# An antibody Fv against a phage terminase subunit

The starting design is an antibody Fv that lays its CDR-H3 along a helix of the target, the ATPase subunit of a phage terminase from Salmonella enterica I (possibly just one domain). Every structure and outcome here comes from computation, not from an assay.

Target: MAKYSDELKEAARTLYIKSWTPKDIAQELNIPPRTIYHWADVGKWASLLPVESVENVIARRIDPCC

Starting design: VH: QVQLQESGPGLVKPSETLSLTCTVSGGSISGNYIYWGWIRQPPGKGLEWIGSIDSSGSTNYNPSLKSRVTISVDTSKNQFSLKMNSMTAADTAVYYCARILWLPLPYYYGSYLTLFGYWGQGTLVTVSS VL: QSALTQPPSVSGAPGQRVAISCTGSSANIGGGGSVHWYQQLPRTAPKLLIYGNSNRPSGVPDRFSGSQSGTSASLVITGLQPEDEADYFCQSFDPSSKSEVFGTGTKVTVL

Predicted structure:
């Protein structure tokens, strides 16, 4: 069985699209940050962001748990 | 860590207006999908949501209380407030402020997640002549 | 709006299992609203215990579990401990009235 529900993954994705950092998402949803980074990488969540500063995009990728 | 603190009078006379303020520290009152709520609990009874506000001033109120409740926000002070008119003995309760994550989940056909993750310690308001 | 219905009390001996039901309607739990659970120890603020039907925040023991089916949800406490004696509230959202809805509350007594 998957450790986290698809509903919880959608919650994380929705926050990510609204420019929440993976660290803040992880804290809010009590999910390990590396899980957020993994979901974002597999699901290509960065391609869903509006155009914004490179700093914001890099911060989400550079703070991995693993 | 976000922290909330209620302030205001603990005693209100019947027919008068209750006015409470919640001060938010350890984080900004502004944020996507963040709402700020008031909840009350009469002694020995359950929790009743009064209403919520976001940093833009958009409000939702409990329909049973809406006619006498006003919630406001002051982002410059990182505070939000409750006014409740025409207080009666039935309004005696502990009043809590809280931070609410309100998250629509459109890929699950109108599913949503609304949770009260952070609460103030509560303040007892007694309505007595 | 109508509160979510919970039994007023449940009890169990230490080490036993108790379950708390939370019954809503198609307007809230049955309408796709997640169910959250709060523990309230005497004279303290409620504390988030379970969210999104079944997820445990950091620091919540794994003897607490939640589930949702149809218009109802359940909180289960296994291995009941004396410190679990508290009031428990479920909560969901009603999108038609844009209202946050709490349950009527359940007092758990440890015998």
């Amino acid at each position: 069985m998957a450790k986290y529900s698809d509903e919880l993954k959608e919650a994380a994705r929705t926050l990510y699209i609204k420019s929440w950092t993976p660290k803040d998402i992880a804290q809010e949803l009590n999910i390990p940050p590396r899980t957020i980074y993994h979901w974002a990488d597999v699901g290509k969540w960065a391609s869903l962001l509006p155009v914004e500063s490179v700093e914001n995009v890099i911060a989400r990728r550079i703070d991995p748990c693993c | 860590q976000v922290q909330l603190q209620e302030s205001g009078p603990g005693l209100v006379k019947p027919s008068e207006t209750l006015s409470l303020t919640c001060t938010v520290s350890g984080g900004s009152i502004s944020g996507n999908y963040i709402y700020w709520g008031w909840i009350r609990q009469p002694p020995g009874k359950g929790l009743e949501w009064i209403g919520s506000i976001d940093s833009s001033g958009s409000t939702n109120y409990n329909p049973s209380l809406k006619s006498r409740v006003t919630i406001s926000v002051d982002t410059s002070k990182n505070q939000f407030s409750l006014k409740m008119n025409s207080m009666t003995a039935a309004d005696t309760a502990v009043y809590y402020c809280a931070r609410i994550l309100w998250l629509p989940l459109p890929y699950y056909y109108g599913s949503y997640l609304t949770l009260f993750g952070y609460w103030g310690q509560g303040t007892l308001v007694t309505v007595s002549s | 709006q109508s509160a979510l219905t919970q039994p007023p009390s449940v009890s169990g001996a230490p080490g036993q299992r108790v379950a708390i039901s939370c019954t809503g309607s198609s307007a809230n739990i049955g309408g796709g609203g997640s169910v959250h659970w709060y523990q309230q120890l005497p004279r303290t603020a409620p504390k988030l215990l379970i969210y999104g039907n079944s997820n445990r925040p950091s620091g919540v023991p794994d003897r607490f579990s939640g589930s949702q089916s149809g218009t109802s949800a359940s909180l289960v406490i296994t291995g009941l401990q004396p410190e679990d004696e508290a009031d428990y509230f479920c909560q969901s959202f009603d999108p038609s009235s844009k209202s946050e809805v709490f349950g009527t509350g359940t007092k758990v007594t440890v015998l």

Binder residues are prefixed H: (heavy) or L: (light) and numbered sequentially along each chain; unprefixed residues are the target's.

H:L103, H:L105, H:Y107 and H:Y108 cover the helix from D6 to L15. CDR-H1 meets K18 and the loop residue W20. On another helix, E28 forms a salt bridge with H:R99, and H:L101 packs between E28 and W20. The light chain reaches E7, L8, L29 and N30.

Each variant is built on, and compared with, the best design so far, called the incumbent.

## Along the target helix

What happens with H:N32K, H:P104G and L:P57S? The variant comes out behind in the prediction, with no reliable pose. H:N32 hydrogen-bonds to the backbone of K18, where a lysine might meet charge repulsion. Removing two prolines could also loosen their loops.

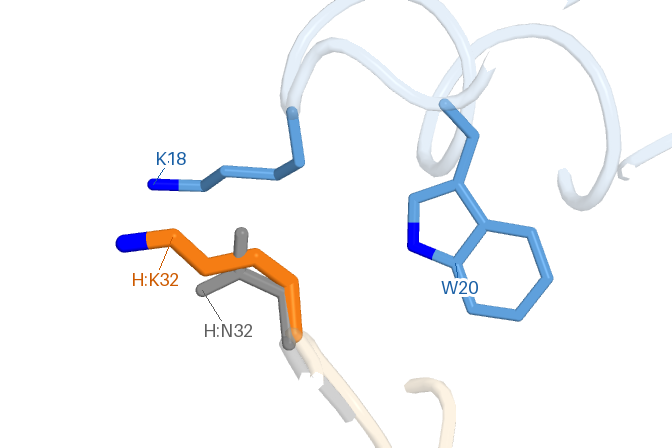
H:N32K near K18 and W20, with the old side chain gray, the new one orange and target residues blue. These views use one predicted model apiece and draw its polar contacts as dashes; the text counts only contacts that most of the models share.

How do H:Y33L, H:L103E and H:Y107T fare? They underperform badly in silico, leaving the pose uncertain. The original residues touch K18, T14, A11, L15, E10 and R13. A glutamate in place of H:L103 plausibly suits the nonpolar A11 and L15 poorly.

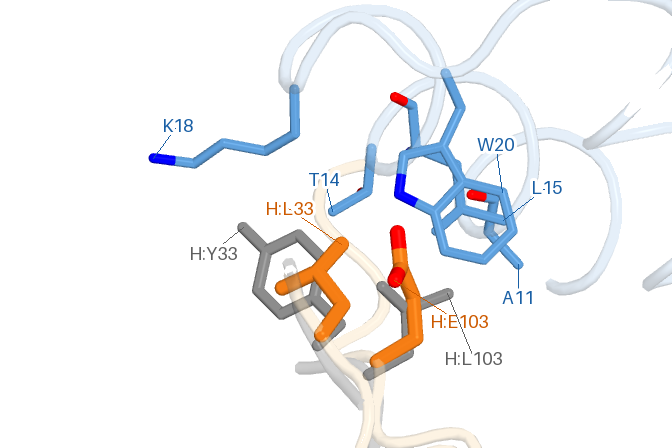
H:L103E and H:Y33L overlaid on the earlier pose, near A11, T14, L15 and K18.

What about H:L105Y, H:Y118K and L:S34R? This is expected to be a much weaker binder, and no dependable pose emerges. H:L105 fits against E7, E10 and A11, while L:S34 hydrogen-bonds to E7. Larger side chains may crowd either spot.

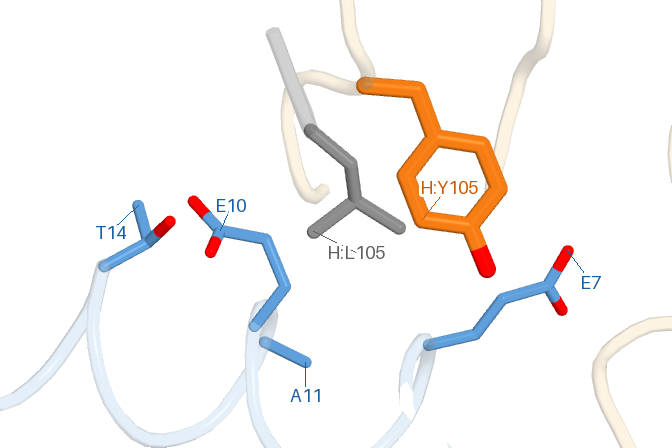
H:L105Y near E7, E10 and A11.

And H:L105Y alongside H:P104S and L:S34Y? The variant falls far behind in the prediction, again without a settled pose. Both this variant and the previous one enlarge H:105 and L:34, so either position could be responsible.

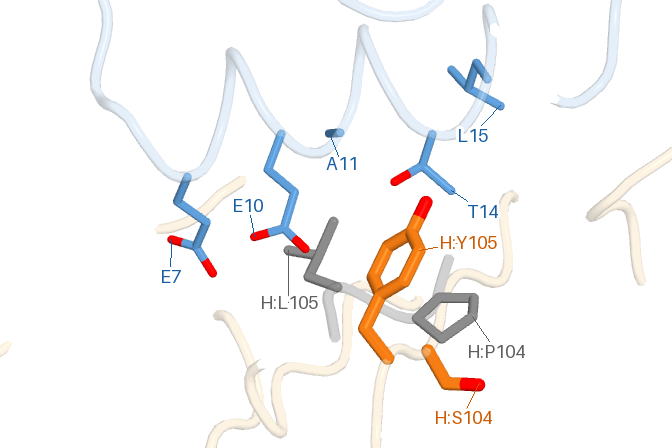
H:L105Y and H:P104S overlaid on the earlier pose, near E7, E10, A11 and T14.

What follows from H:P104M, H:Y107F and L:N55Q? The prediction is about level. Phenylalanine keeps the backbone hydrogen bond and packing with E10 but gives up R13, while L:Q55 packs against Y4 and L8. Some contacts with T14, K18 and W20 also fade. The H:Y107 hydroxyl seems dispensable, unless gains mask its loss.

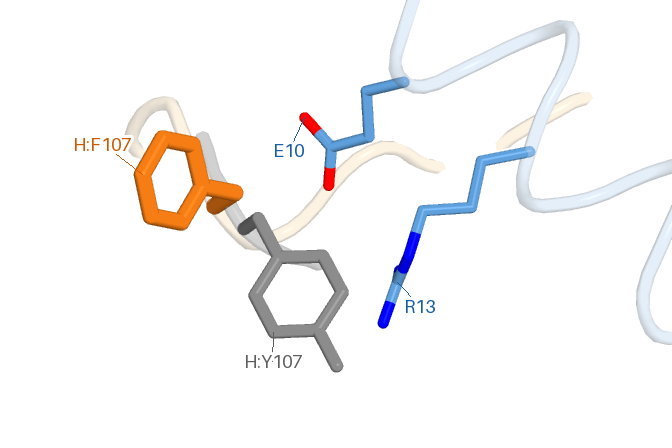
H:Y107F beside E10 and R13.

## CDR-H1 and the surrounding loops

What do H:N32G and H:L115M do? The variant is expected to be a much stronger binder and becomes the incumbent. H:G32 trades the K18 contacts for a backbone hydrogen bond to W20, and H:M115 now grazes E28. H:L103 lets go of T14, and L:S58 loses its bond to N30. Glycine may ease the backbone's approach to W20, but either replacement could account for the gain.

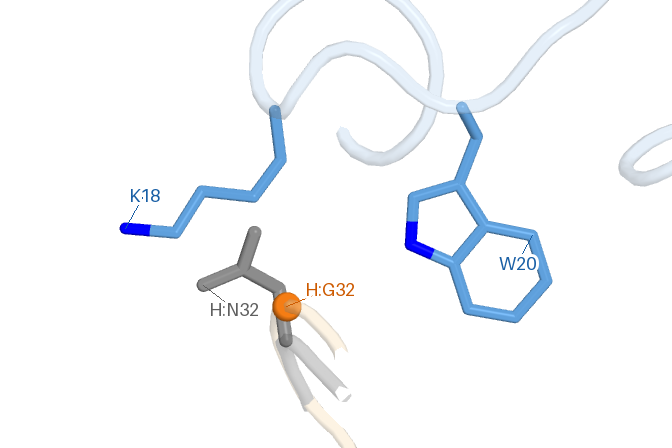
H:N32G near K18 and W20.

How does the prediction treat H:G32D, H:Y107D and L:Y51W? They come out far behind, with no trustworthy pose. Aspartate at H:107 would put negative charge beside E10. Tryptophan lacks the hydroxyl with which the framework residue L:Y51 can bond to the backbone of L29, and may fit poorly against L8.

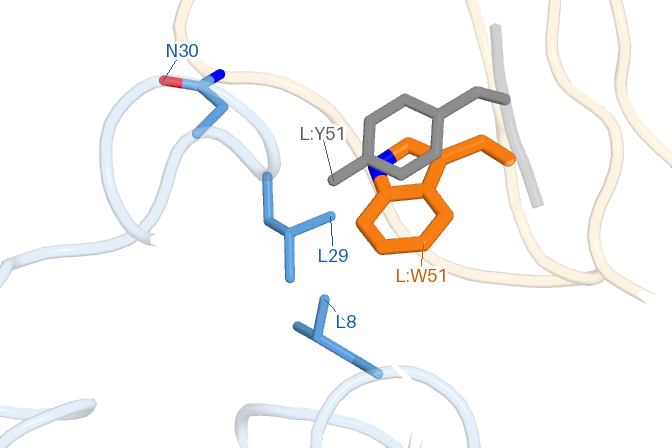
L:Y51W near L8, L29 and N30.

What of H:Y33Q, H:L103Y and H:Y109F? The variant underperforms heavily in silico, and its placement is unresolved. H:Y33 and H:L103 both pack against L15, whereas H:Y109 has no lasting contact. A tyrosine at H:103 may be too bulky for the surface at A11 and L15.

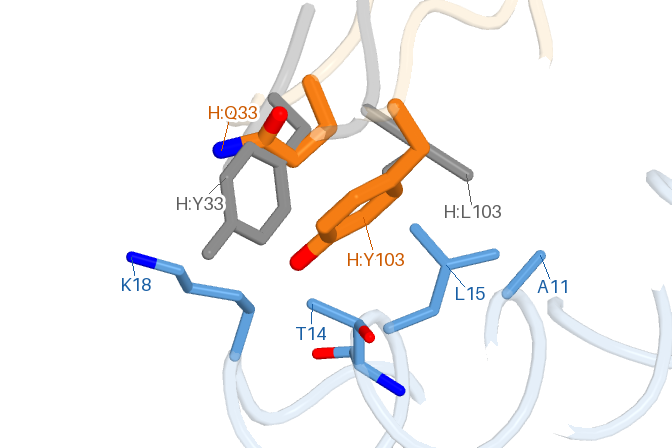
H:L103Y and H:Y33Q near A11, T14, L15 and K18.

Where do H:Y33G, H:T114V and L:K98G lead? The variant comes out ahead in the prediction and is the new incumbent. The tyrosine's packing on T14, L15 and K18 shrinks to a glancing contact with K18, which H:L103 now packs against. Removing the ring may make room for that leucine, though the other two replacements, neither in steady contact, could contribute.

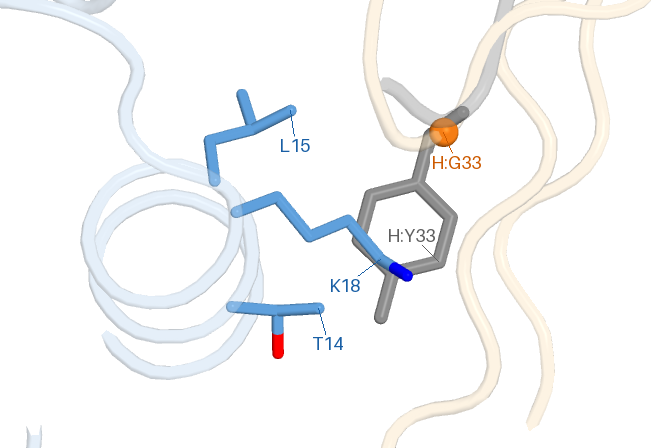
H:Y33G near T14, L15 and K18.

What is the effect of H:G33L, H:L113I and L:S58T? A much weaker binder is expected. Yet H:L33 packs against K18, H:I113 against E7, and L:T58 hydrogen-bonds to N30. H:L103 loses K18, which fits the idea of competition for space, but the contacts hardly explain so large a drop.

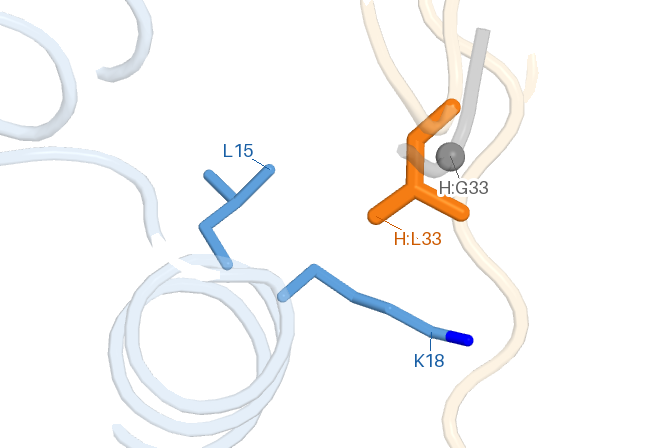
H:G33L near L15 and K18.

## CDR-H3 and its neighbors

How do H:F116L and L:E100L compare? They roughly tie with the incumbent in silico, so it stays. Neither position touches the target consistently, before or after.

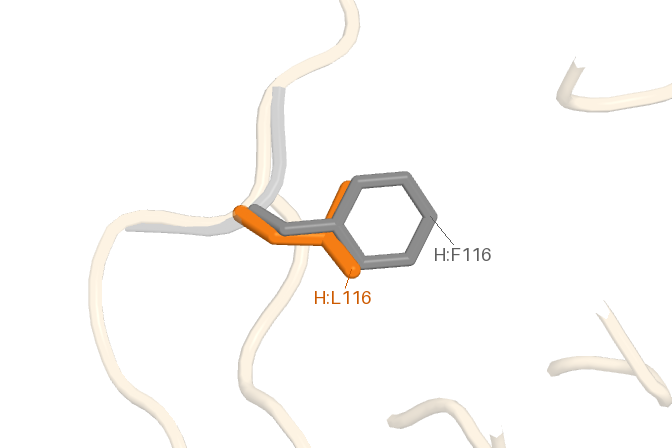
H:F116L, with the old binder overlaid on the new pose and no target residue close enough to draw.

What comes of H:L101Q, H:Y108E and L:N53R? The variant lands far behind in the prediction and lacks a credible pose. H:L101 packs against L15, W20 and E28, a largely nonpolar fit that glutamine may not match. H:Y108 rests on D6, E7 and E10, where another acid would probably be repelled.

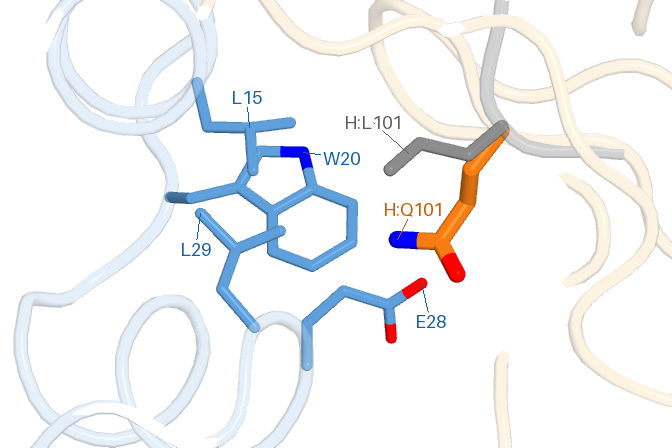
H:L101Q overlaid on the earlier pose, near L15, W20 and E28.

And H:P104N, H:Y109G and L:S99A? This variant outperforms the incumbent in silico and replaces it. H:104 still only brushes T14, and the other two make no stable contact. H:Y107 stops packing against R13, and H:Y108 against E7. The contacts do not explain the gain; altered loop flexibility is one possibility.

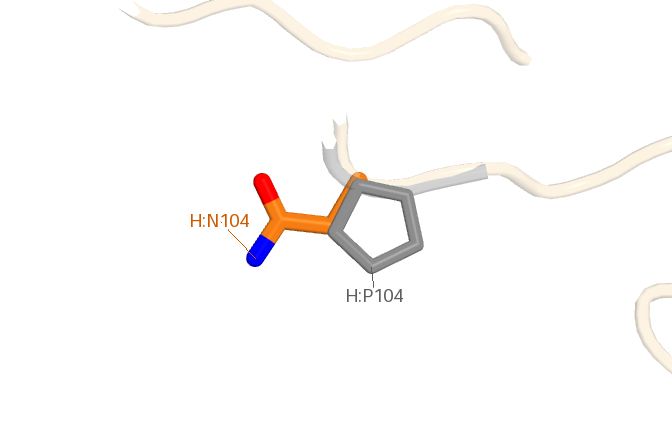
H:P104N, with no target residue close enough to draw.

What results from H:L101T, H:L105T and H:Y107H? The binder is expected to be far weaker. H:T101 hydrogen-bonds to E28 but no longer packs against it or W20. H:T105 loses E7, while H:H107 keeps its hold on E10. H:L103 shifts from K18 to T14, and other residues gain packing on E7 and E28. Short, polar threonines probably cannot fill the space the leucines leave.

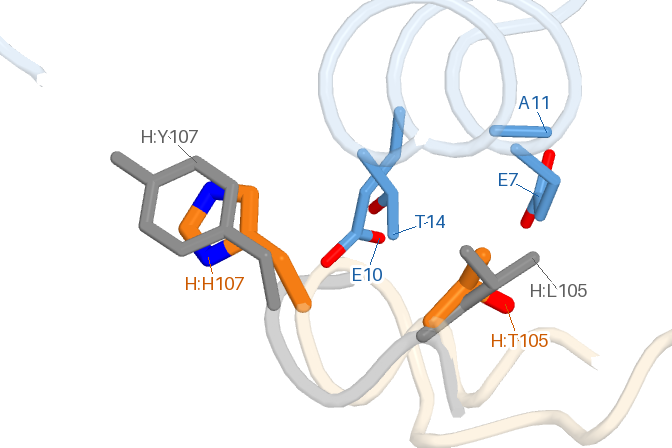
H:L105T and H:Y107H near E7, E10 and A11.

How does the pair H:L105F and H:L113P do? It underperforms sharply in silico, and the binder sits differently. H:F105 leaves E7, E10 and A11 and merely skims A46, while H:P113 loses a faint contact with A11. The ring may not fit, or proline may reshape the loop.

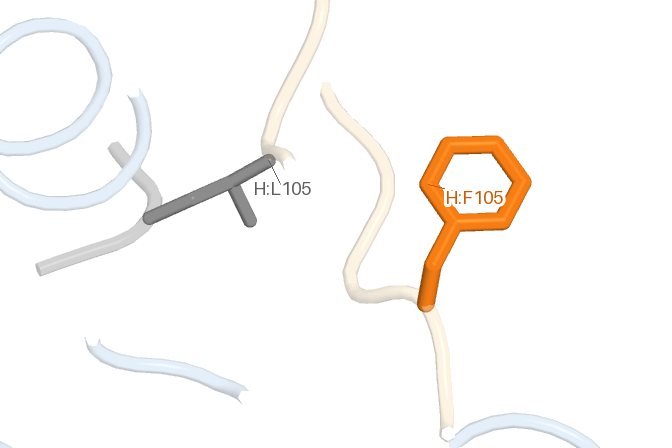
H:L105F, with the old binder overlaid on the new pose and no target residue close enough to draw.

## Contacts from K18 to N30

What happens with H:G32N and L:E100L? The predicted outcome is essentially unchanged, and the incumbent stays. The restored asparagine regains its K18 contacts and keeps the backbone bond to W20. That bond therefore does not need glycine in this setting, which cautions against crediting the earlier gain to H:N32G alone.

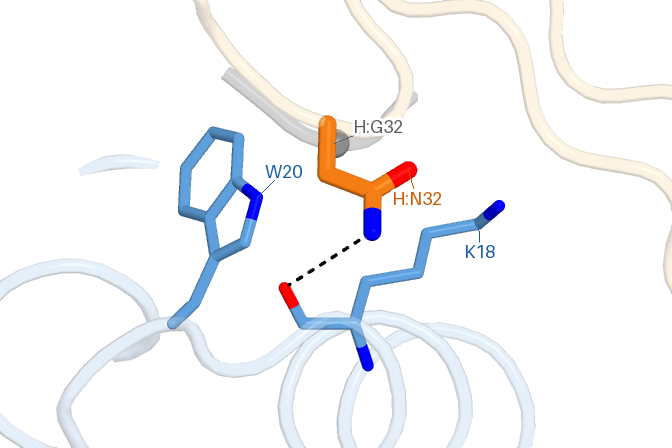
H:G32N near K18 and W20.

What about H:L101Y, H:L103F and H:P106I? They trail by a wide margin in the prediction, with no convincing pose. The leucines pack against W20 and E28, and against A11, L15 and K18; the proline just grazes E10. Aromatic rings keep much of the nonpolar character, so size or shape is the likelier problem.

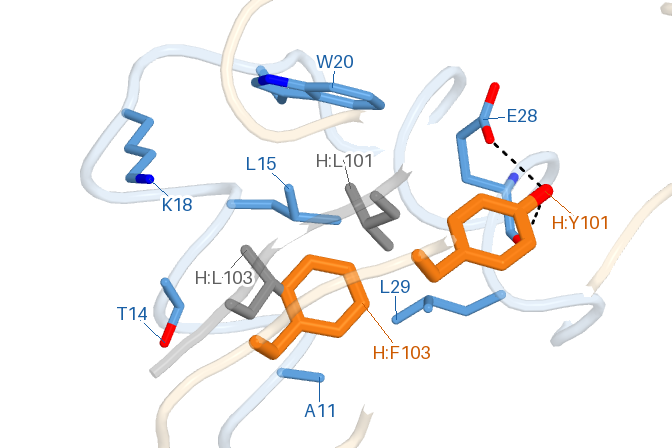
H:L103F and H:L101Y near A11, L15, K18, W20 and E28.

How do H:P106I, L:S34G and L:Y51H fare? The variant is expected to be a far weaker binder. H:106 and L:34 keep their marginal contacts with E10 and E7, and H:L103 gains T14. L:H51 retains the packing and backbone bond with L29 but loses L8, suggesting that the smaller ring cannot span both leucines. The other replacements may share the cost.

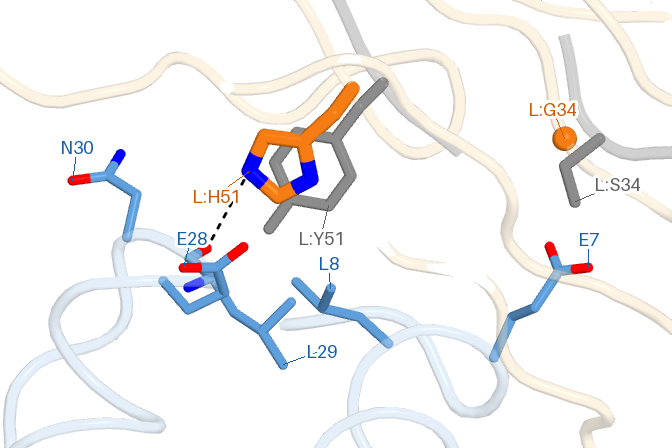
L:Y51H and L:S34G near E7, L8 and L29.

## The whole interface

The best design carries H:N32G, H:Y33G, H:P104N, H:Y109G, H:T114V, H:L115M, L:K98G and L:S99A. It is expected to be a much stronger binder than the starting design, and its interface is confidently predicted.

Final design: VH: QVQLQESGPGLVKPSETLSLTCTVSGGSISGGGIYWGWIRQPPGKGLEWIGSIDSSGSTNYNPSLKSRVTISVDTSKNQFSLKMNSMTAADTAVYYCARILWLNLPYYGGSYLVMFGYWGQGTLVTVSS VL: QSALTQPPSVSGAPGQRVAISCTGSSANIGGGGSVHWYQQLPRTAPKLLIYGNSNRPSGVPDRFSGSQSGTSASLVITGLQPEDEADYFCQSFDPSSGAEVFGTGTKVTVL

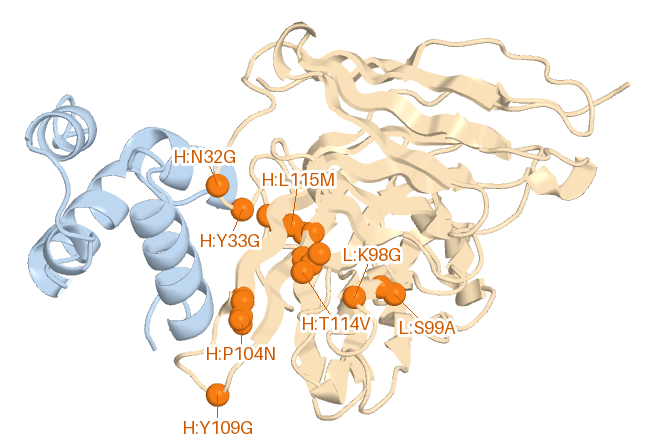
The final complex, with the target pale blue, the binder pale orange and side chains that differ from the start as orange spheres.

The predictions favor leucines at H:101, H:103 and H:105, covering W20 and the helix face around A11 and L15. Every variant that alters one falls far behind, whether the newcomer is aromatic, polar or charged, though none tests a replacement alone. They also favor aromatic rings at H:107 and H:108 against E10 and D6, and tyrosine at L:51 spanning L8 and L29.

Polar contacts complete the modelled interface: H:R99 pairs with E28, H:S111 bonds to E7 and H:Q1 to Q27, and the backbones of H:32 and L:R56 bond to W20 and N30. Glycine is favored at H:33, and either glycine or asparagine serves at H:32 alongside it. The predictions argue against acids facing D6, E7 and E10, bulk at L:34, and trading the leucines' fit for a larger ring or an extra hydrogen bond.